Designing an antibody against a transposase

The surface that this antibody covers joins a proline-rich loop, one face of a helix and a strand with backbone groups available for hydrogen bonding. Acidic side chains lie among hydrophobic ones. It belongs to an IS200/IS605 family transposase from Chloroflexota.

Target sequence: MPFWRNYYHIVWATKNREPFITPTIEPRLFAYIVRKSAELGAYVYAIDGWTEHTHAVAAIPPHVAVSHWVKTIKGASSHDLNQQGLPSHFAWQRGYGVLTLGQR

Starting antibody variable domains: VH: QVQLQQSGPELVRPGASVKISCKASGYTFTGMIMNWVKQRPGQGLEWIGWIFSRDDTTKYNEKFKGKATLTVDKSSSTAFMQLSSLTSEDSAVYFCATAESKSSEYWGQGTTVTVSS VL: DIVMTQAAFSNPVTLGTSASISCRSSKSLYHPVTPIKLYWYLQRPGQSPQLLIYRASNRASGVPDRFSGSGSGTDFALRISRVEAEDVGVYYCGQDTDGSYTFGTGTKLELK

The two are predicted to dock like this:
Amino acid sequence: MPFWRNYYHIVWATKNREPFITPTIEPRLFAYIVRKSAELGAYVYAIDGWTEHTHAVAAIPPHVAVSHWVKTIKGASSHDLNQQGLPSHFAWQRGYGVLTLGQR
Amino acid sequence: QVQLQQSGPELVRPGASVKISCKASGYTFTGMIMNWVKQRPGQGLEWIGWIFSRDDTTKYNEKFKGKATLTVDKSSSTAFMQLSSLTSEDSAVYFCATAESKSSEYWGQGTTVTVSS
Amino acid sequence: DIVMTQAAFSNPVTLGTSASISCRSSKSLYHPVTPIKLYWYLQRPGQSPQLLIYRASNRASGVPDRFSGSGSGTDFALRISRVEAEDVGVYYCGQDTDGSYTFGTGTKLELK
Repeated sequence: MPFWRNYYHIVWATKNREPFITPTIEPRLFAYIVRKSAELGAYVYAIDGWTEHTHAVAAIPPHVAVSHWVKTIKGASSHDLNQQGLPSHFAWQRGYGVLTLGQR
Repeated sequence: QVQLQQSGPELVRPGASVKISCKASGYTFTGMIMNWVKQRPGQGLEWIGWIFSRDDTTKYNEKFKGKATLTVDKSSSTAFMQLSSLTSEDSAVYFCATAESKSSEYWGQGTTVTVSS
Repeated sequence: DIVMTQAAFSNPVTLGTSASISCRSSKSLYHPVTPIKLYWYLQRPGQSPQLLIYRASNRASGVPDRFSGSGSGTDFALRISRVEAEDVGVYYCGQDTDGSYTFGTGTKLELK
């Protein structure tokens, strides 16, 4: 059986596009998202962003809905960051953007 | 267009303190991460630290902890750096800088601080 | 801290020819999924630094295409094709992989 992958470019923003993702927070946030994605069987090829948004290129298995992946990583990552004693409560904006990419 | 205007040159005595300013215009100051950079005459660039204008969170180069203090005044869209216990080693040009995106950075014109007896 | 090392001077260049400026980091800047946080700056005489390259190889806004960046791991280079008089100055590499900035020691580009 040939192996296959669905590739997605997913983007999501902080609540009200607040610039919560400082240079100190970013490495922890990205590492957490990668690790949490692996728990869902997804593989993150690239992750990047700015102070008010994050985007990733990921292969997500067909039995995992993209919406479930997004909900899980957003929920888990905001909880993890808020356990770090941030000066402001970290929150994501509801929703996300997605583009489906072909193999390669 | 973003512009960063720094305060004028300072001539100060050893042991004193100085506070220099960096005023932002053409840009929403709230949410700005303002960096400060030192350059001694004939030498390279040294990062001092940054301040996040939203909540006053800071990060300092360990070398400058106790030397530099970063603050902001949101009402005037101005960032400040105070240098304390000045010595001749503090004589330098000091820049403020910020990034609007990964591809766009803006730098102030620099403020010369001269420490002399 | 990650130390960034550059030679103090490039060989002087003739207008219209190419130049290359090297930068070495004391630790690898590689990451499997995030971009390399390596930057190039030009400081012209009497001016503030100007961002030329971000993420090792991407030109900043408004930077001419004769500037290009390359490298990975610990070894990085900035190439300037068709050197112009306005390209004279000191070139710095920089990195912020862990949220703390460090700059290279600077390389002065001179014309023959």

Numbering runs sequentially along each chain, and the antibody's binding loops are called CDRs. All structures and outcomes here are computed predictions, untested by experiment. Each round alters the parent, the best design so far, and only improvements are carried forward.

Round 1 combines heavy-chain F52Y with light-chain V33Y. The phenylalanine rests on target P19 and T22, while the valine lies against target Y45 and I47, forming a backbone hydrogen bond with I47. If tested, this pair should come out far behind the parent. No reliable binding arrangement emerges. Both side chains grow, so crowding is a possible cause.

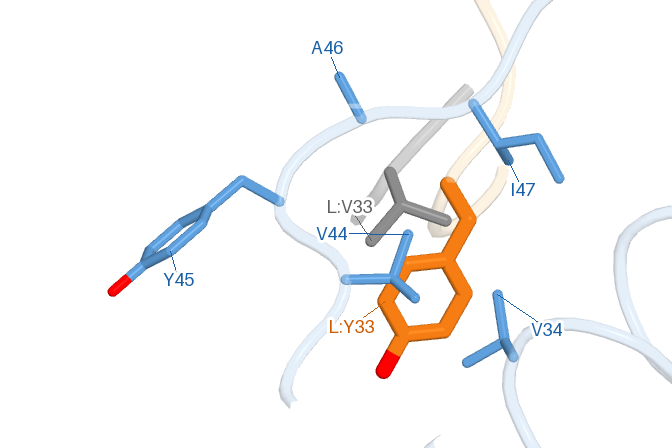
Light-chain V33Y is overlaid on the parent's pose near target Y45 and I47, with the old side chain gray, the new one orange and target residues blue. Throughout, dashed lines are the polar contacts of just the one model drawn; the description keeps to bonds found in a majority of the models.

Round 2 pairs heavy-chain K59E with light-chain K37Q. The first lysine grazes target T24, and the second forms a salt bridge with target E26. When introduced, these substitutions are predicted to impair binding severely. The antibody cannot be placed confidently, perhaps because both changes make it less positive against an acidic surface.

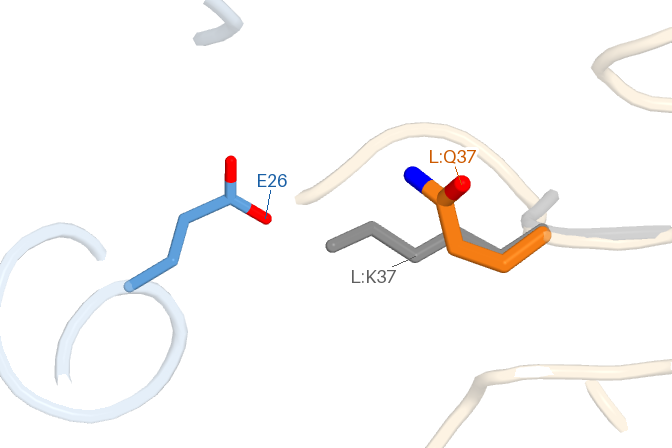
Light-chain K37Q is overlaid on the parent's pose near target E26.

Round 3 makes heavy-chain E100K and light-chain R55Y. The glutamate's backbone hydrogen-bonds to target W50, and the arginine pairs with target D48. The predicted result is a gain in binding, and both are kept. The backbone bond persists, while tyrosine packs against and hydrogen-bonds to target D48. Removing a negative charge near this acid may help, but neither substitution can be credited alone.

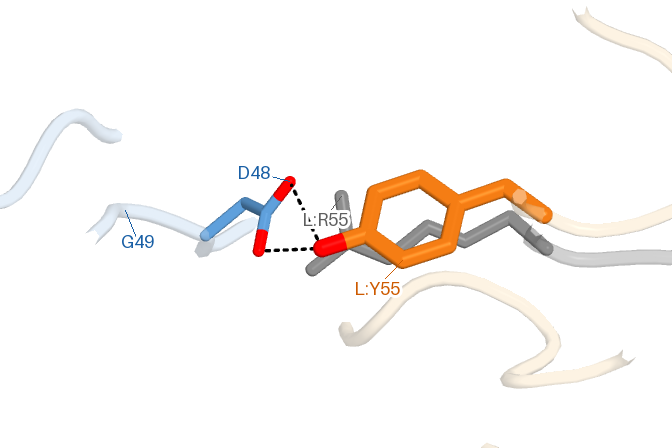
Light-chain R55Y is shown with target D48 and G49.

Round 4 makes light-chain D96E, at a CDR-L3 position with no persistent target contact. Engineered into the parent, it is predicted to tighten binding and is kept. The longer glutamate only brushes target P23, but heavy-chain W50 and K59 now pack against target T24, and heavy-chain R54 against target P19. The benefit may therefore be indirect, through a small shift in how the antibody sits.

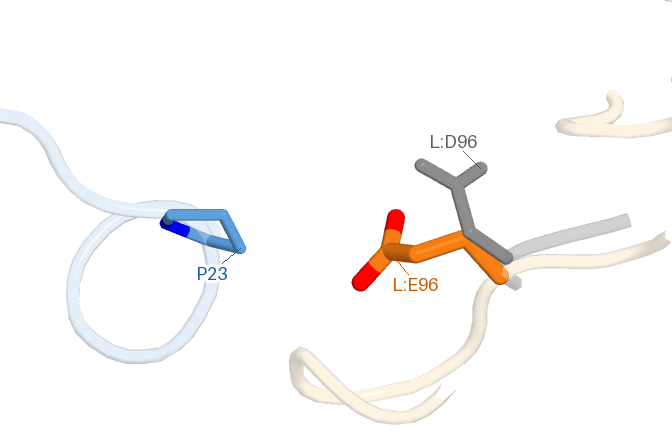
Light-chain D96E is shown with target P23.

Round 5 makes heavy-chain W50Y, replacing a CDR-H2 ring that covers target P23 and T24. With it, the antibody is expected to bind about as tightly. Tyrosine keeps the contact with target P23 and hydrogen-bonds to T24, but the packing just gained by heavy-chain R54 and K59 disappears. Gains and losses seem to cancel.

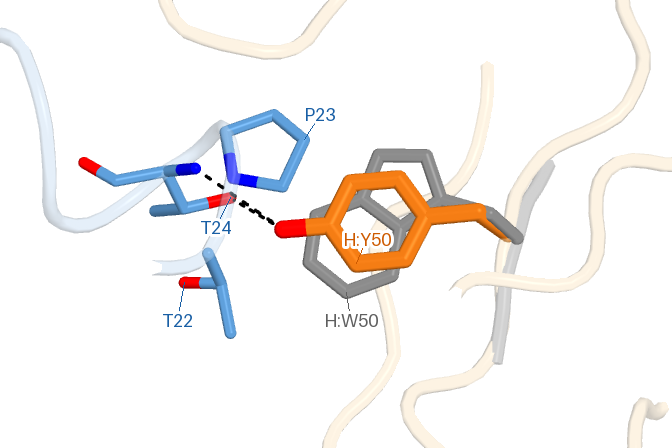
Heavy-chain W50Y is shown with target T22, P23 and T24.

Round 6 combines heavy-chain F52W with light-chain Y55M+G99I. The phenylalanine meets target P19 and T22, the tyrosine meets D48, and the glycine skims P23 and T24. If tested, this variant should fall far behind the parent. No dependable complex is found. Extra bulk at two positions facing the target's loop may be responsible.

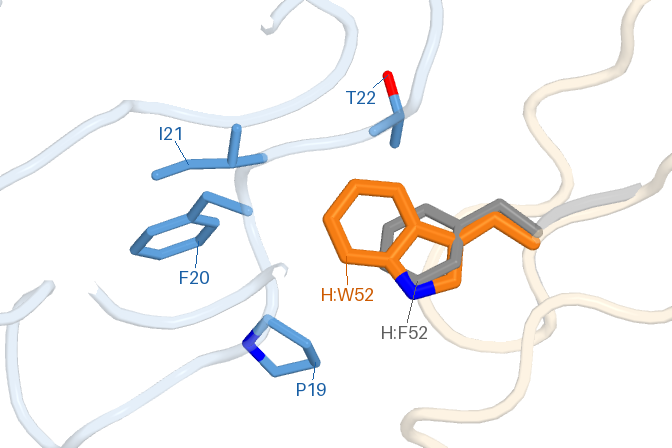
Heavy-chain F52W is overlaid on the parent's pose near target P19 through T22.

Round 7 pairs heavy-chain R54T with light-chain V33L. The arginine forms a salt bridge with target E18 and contacts P19, F20 and S88; the valine holds the target's strand. Together, the substitutions are predicted to impair binding greatly. The binding geometry becomes uncertain, plausibly because threonine has neither arginine's reach nor its charge, though leucine may contribute.

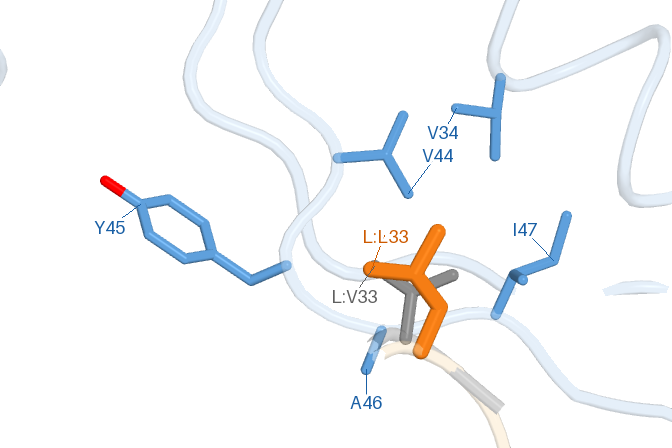
Light-chain V33L is shown with target V34, Y45 and I47.

Round 8 makes light-chain T34Y, where CDR-L1 touches F30 on the target's helix. The prediction for binding is essentially no change. Tyrosine retains that contact, reaches target I47 and hydrogen-bonds to the backbone of target A31. There appears to be room for a ring, but added contacts need not bring added affinity.

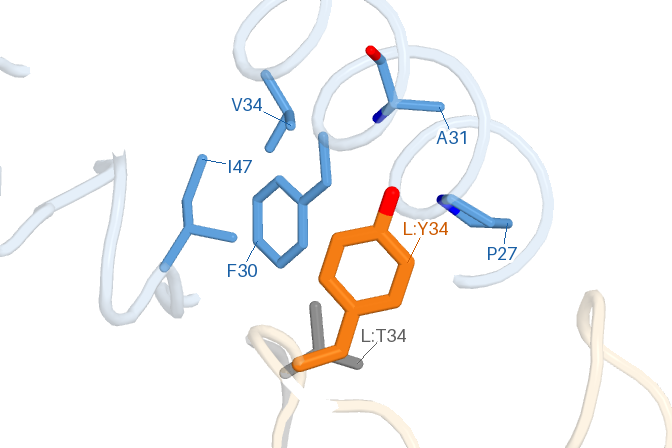
Light-chain T34Y is shown with target F30, A31 and I47.

Round 9 combines heavy-chain A99K with light-chain H31N+A56V. Only the heavy-chain alanine has a steady partner, target W50. Built into the parent, the set is predicted to tighten binding, and all three are kept. Lysine still lies against that ring, and the light-chain pair remains without steady contacts. Heavy-chain K102 gains a hydrogen bond to the backbone of target G49, while heavy-chain K100 loses its bond to target W50. A rearranged, more positive CDR-H3 may explain the gain, although the substitutions are not separated.

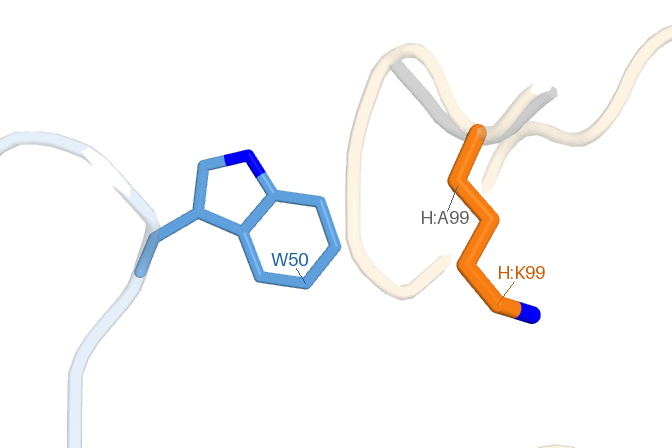
Heavy-chain A99K is shown with target W50.

Round 10 combines heavy-chain G31L+K100D with light-chain E96V. The old residues lightly touch target P19, W50 and P23, respectively. If tested, this design should trail the parent by a wide margin. Leucine packs against target P19, but valine has no steady contact, and neighboring contacts with target P23, T24 and G49 are lost. Positions at the rim may matter through charge or by supporting their neighbors.

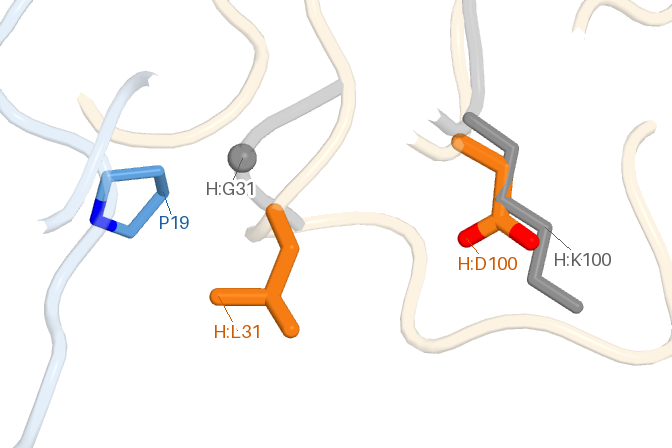
Heavy-chain G31L+K100D is shown with target P19.

Round 11 makes light-chain V33I+P35T+Y55Q along the target's strand, where valine meets Y45 and I47, proline rests on D48, and tyrosine now only grazes D48 and W50. When introduced, the set is predicted to impair binding. Isoleucine trades target Y45 for V34, and threonine scarcely reaches target D48. New hydrogen bonds, including glutamine's to target D48, apparently fail to repay the lost packing.

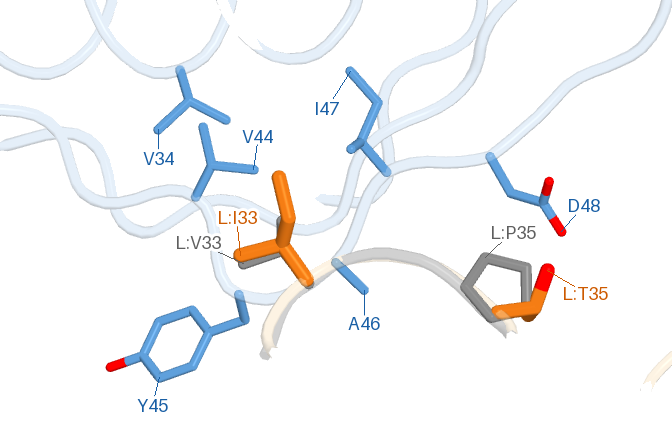
Light-chain V33I+P35T is shown with target V34, Y45, I47 and D48.

Round 12 makes heavy-chain K102P. This lysine forms a salt bridge with target D48, bonds to the G49 backbone and lies against W50. The predicted result is a loss in binding. Proline keeps only the packing, and heavy-chain K100 regains its backbone bond to target W50. The lysine's polar contacts probably matter, though proline could also constrain the loop.

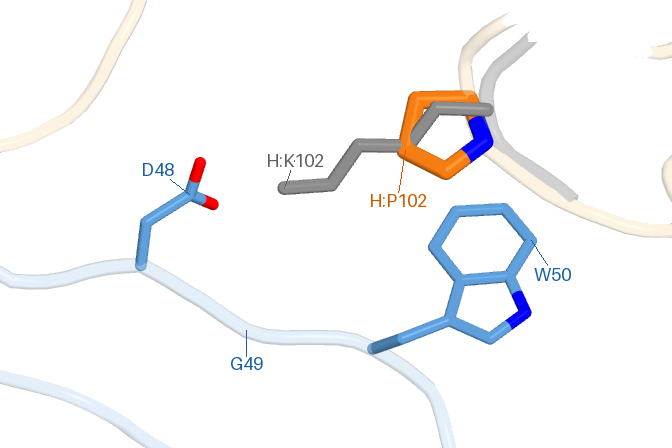
Heavy-chain K102P is shown with target D48, G49 and W50.

Round 13 makes light-chain D98E, lengthening a CDR-L3 residue that skims target P23, T24 and P27. Engineered into the parent, it is expected to leave binding about the same. Glutamate settles against target P27, a peripheral contact that seems to add little.

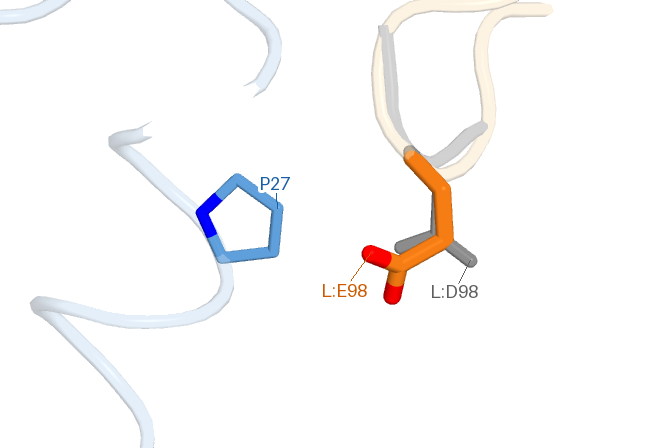
Light-chain D98E is shown with target P27.

Round 14 combines heavy-chain I33V with light-chain V33L+Y55D. The isoleucine covers target T22 and P23, the valine meets Y45 and I47, and the tyrosine brushes D48 and W50. With these substitutions, the antibody is expected to bind less tightly. The new valine loses target T22, leucine keeps its backbone bond but stops packing against target I47, and aspartate sits near target D48. Poorer fit and charge repulsion may both contribute.

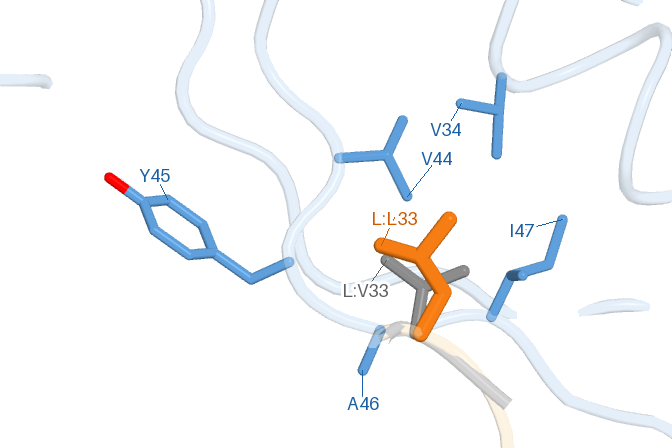
Light-chain V33L is shown with target V34, Y45 and I47.

Round 15 pairs heavy-chain F52L with light-chain K37R, replacing the ring on target P19 and T22 and the lysine paired with target E26. If tested, the pair should come out behind the parent. Arginine bridges both target E26 and D48, but leucine loses T22, and contacts with target P87 and G49 lapse elsewhere. These losses may outweigh the extra salt bridge.

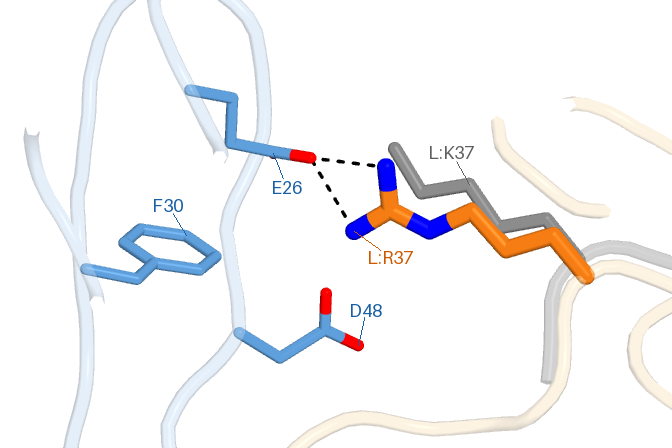
Light-chain K37R is shown with target E26, F30 and D48.

Round 16 makes heavy-chain K102E, reversing the charge of the residue that engages target D48, G49 and W50. When introduced, it is predicted to impair binding. Like proline, glutamate keeps only the packing against target W50. The shared result suggests that the lysine's salt bridge and hydrogen bond are what count.

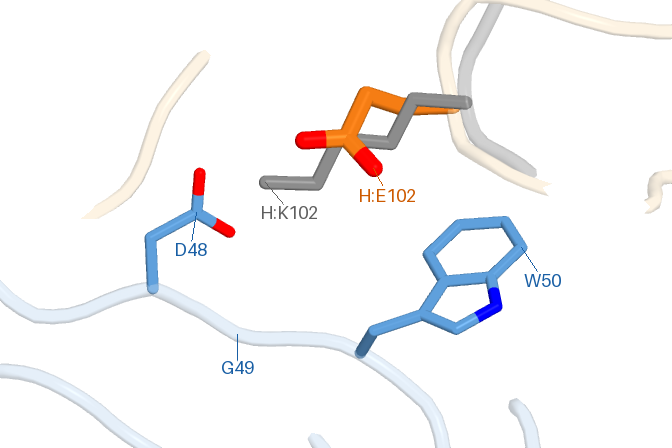
Heavy-chain K102E is shown with target D48, G49 and W50.

Round 17 combines heavy-chain R54D+K102N with light-chain V33L. The old residues pair with target E18, D48 and the I47 backbone, respectively. The predicted result is a large loss in binding. No trustworthy arrangement is obtained, probably in part because both salt bridges are removed and an acid is placed near target E18.

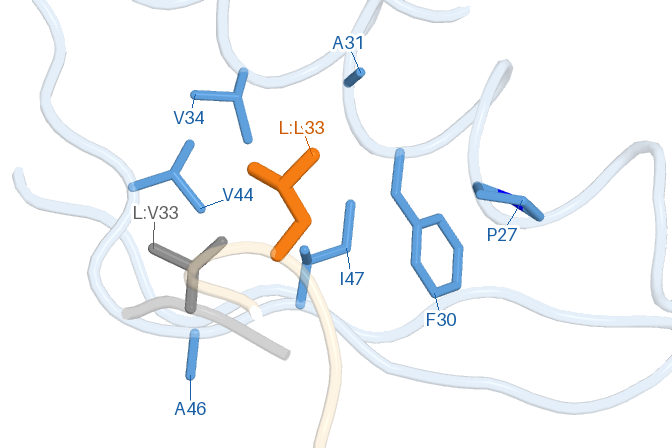
Light-chain V33L is overlaid on the parent's pose near target F30, V34 and I47.

The best design is that of round 9, carrying heavy-chain A99K+E100K and light-chain H31N+R55Y+A56V+D96E. Its interface is modelled with confidence, and it is predicted to bind far better than the starting antibody.

Final sequences: VH: QVQLQQSGPELVRPGASVKISCKASGYTFTGMIMNWVKQRPGQGLEWIGWIFSRDDTTKYNEKFKGKATLTVDKSSSTAFMQLSSLTSEDSAVYFCATKKSKSSEYWGQGTTVTVSS VL: DIVMTQAAFSNPVTLGTSASISCRSSKSLYNPVTPIKLYWYLQRPGQSPQLLIYYVSNRASGVPDRFSGSGSGTDFALRISRVEAEDVGVYYCGQETDGSYTFGTGTKLELK

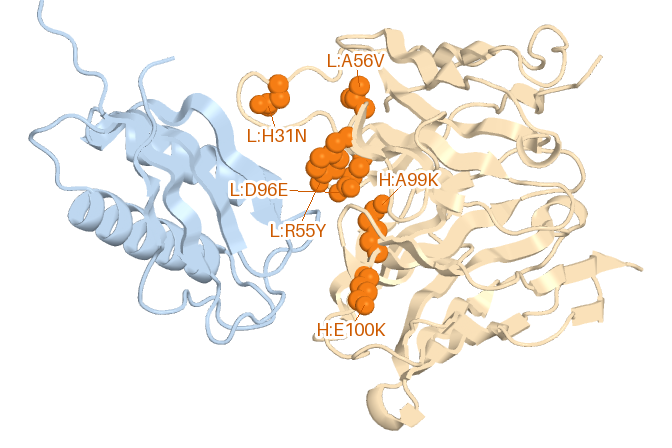
The final complex shows the target in pale blue, the antibody in pale orange and the substituted side chains as orange spheres.

The predictions favor a positive partner for each of the site's acids: heavy-chain R54 for target E18, light-chain K37 for target E26, and heavy-chain K102 for target D48. Only the last is supported by single substitutions. They also favor glutamate at light-chain 96 and, as parts of combinations, lysines at heavy-chain 99 and 100 and tyrosine at light-chain 55.

For packing, the favored design sets hydrophobic heavy-chain I33, W50 and F52 against the target's loop from P19 to T24, and compact light-chain V33, T34 and P35 against its strand and helix. Tyrosine is tolerated at heavy-chain 50 or light-chain 34. The predictions discourage new acids near the target's own, enlarging light-chain V33 and replacing heavy-chain F52, although the last two cautions rest entirely on combined substitutions.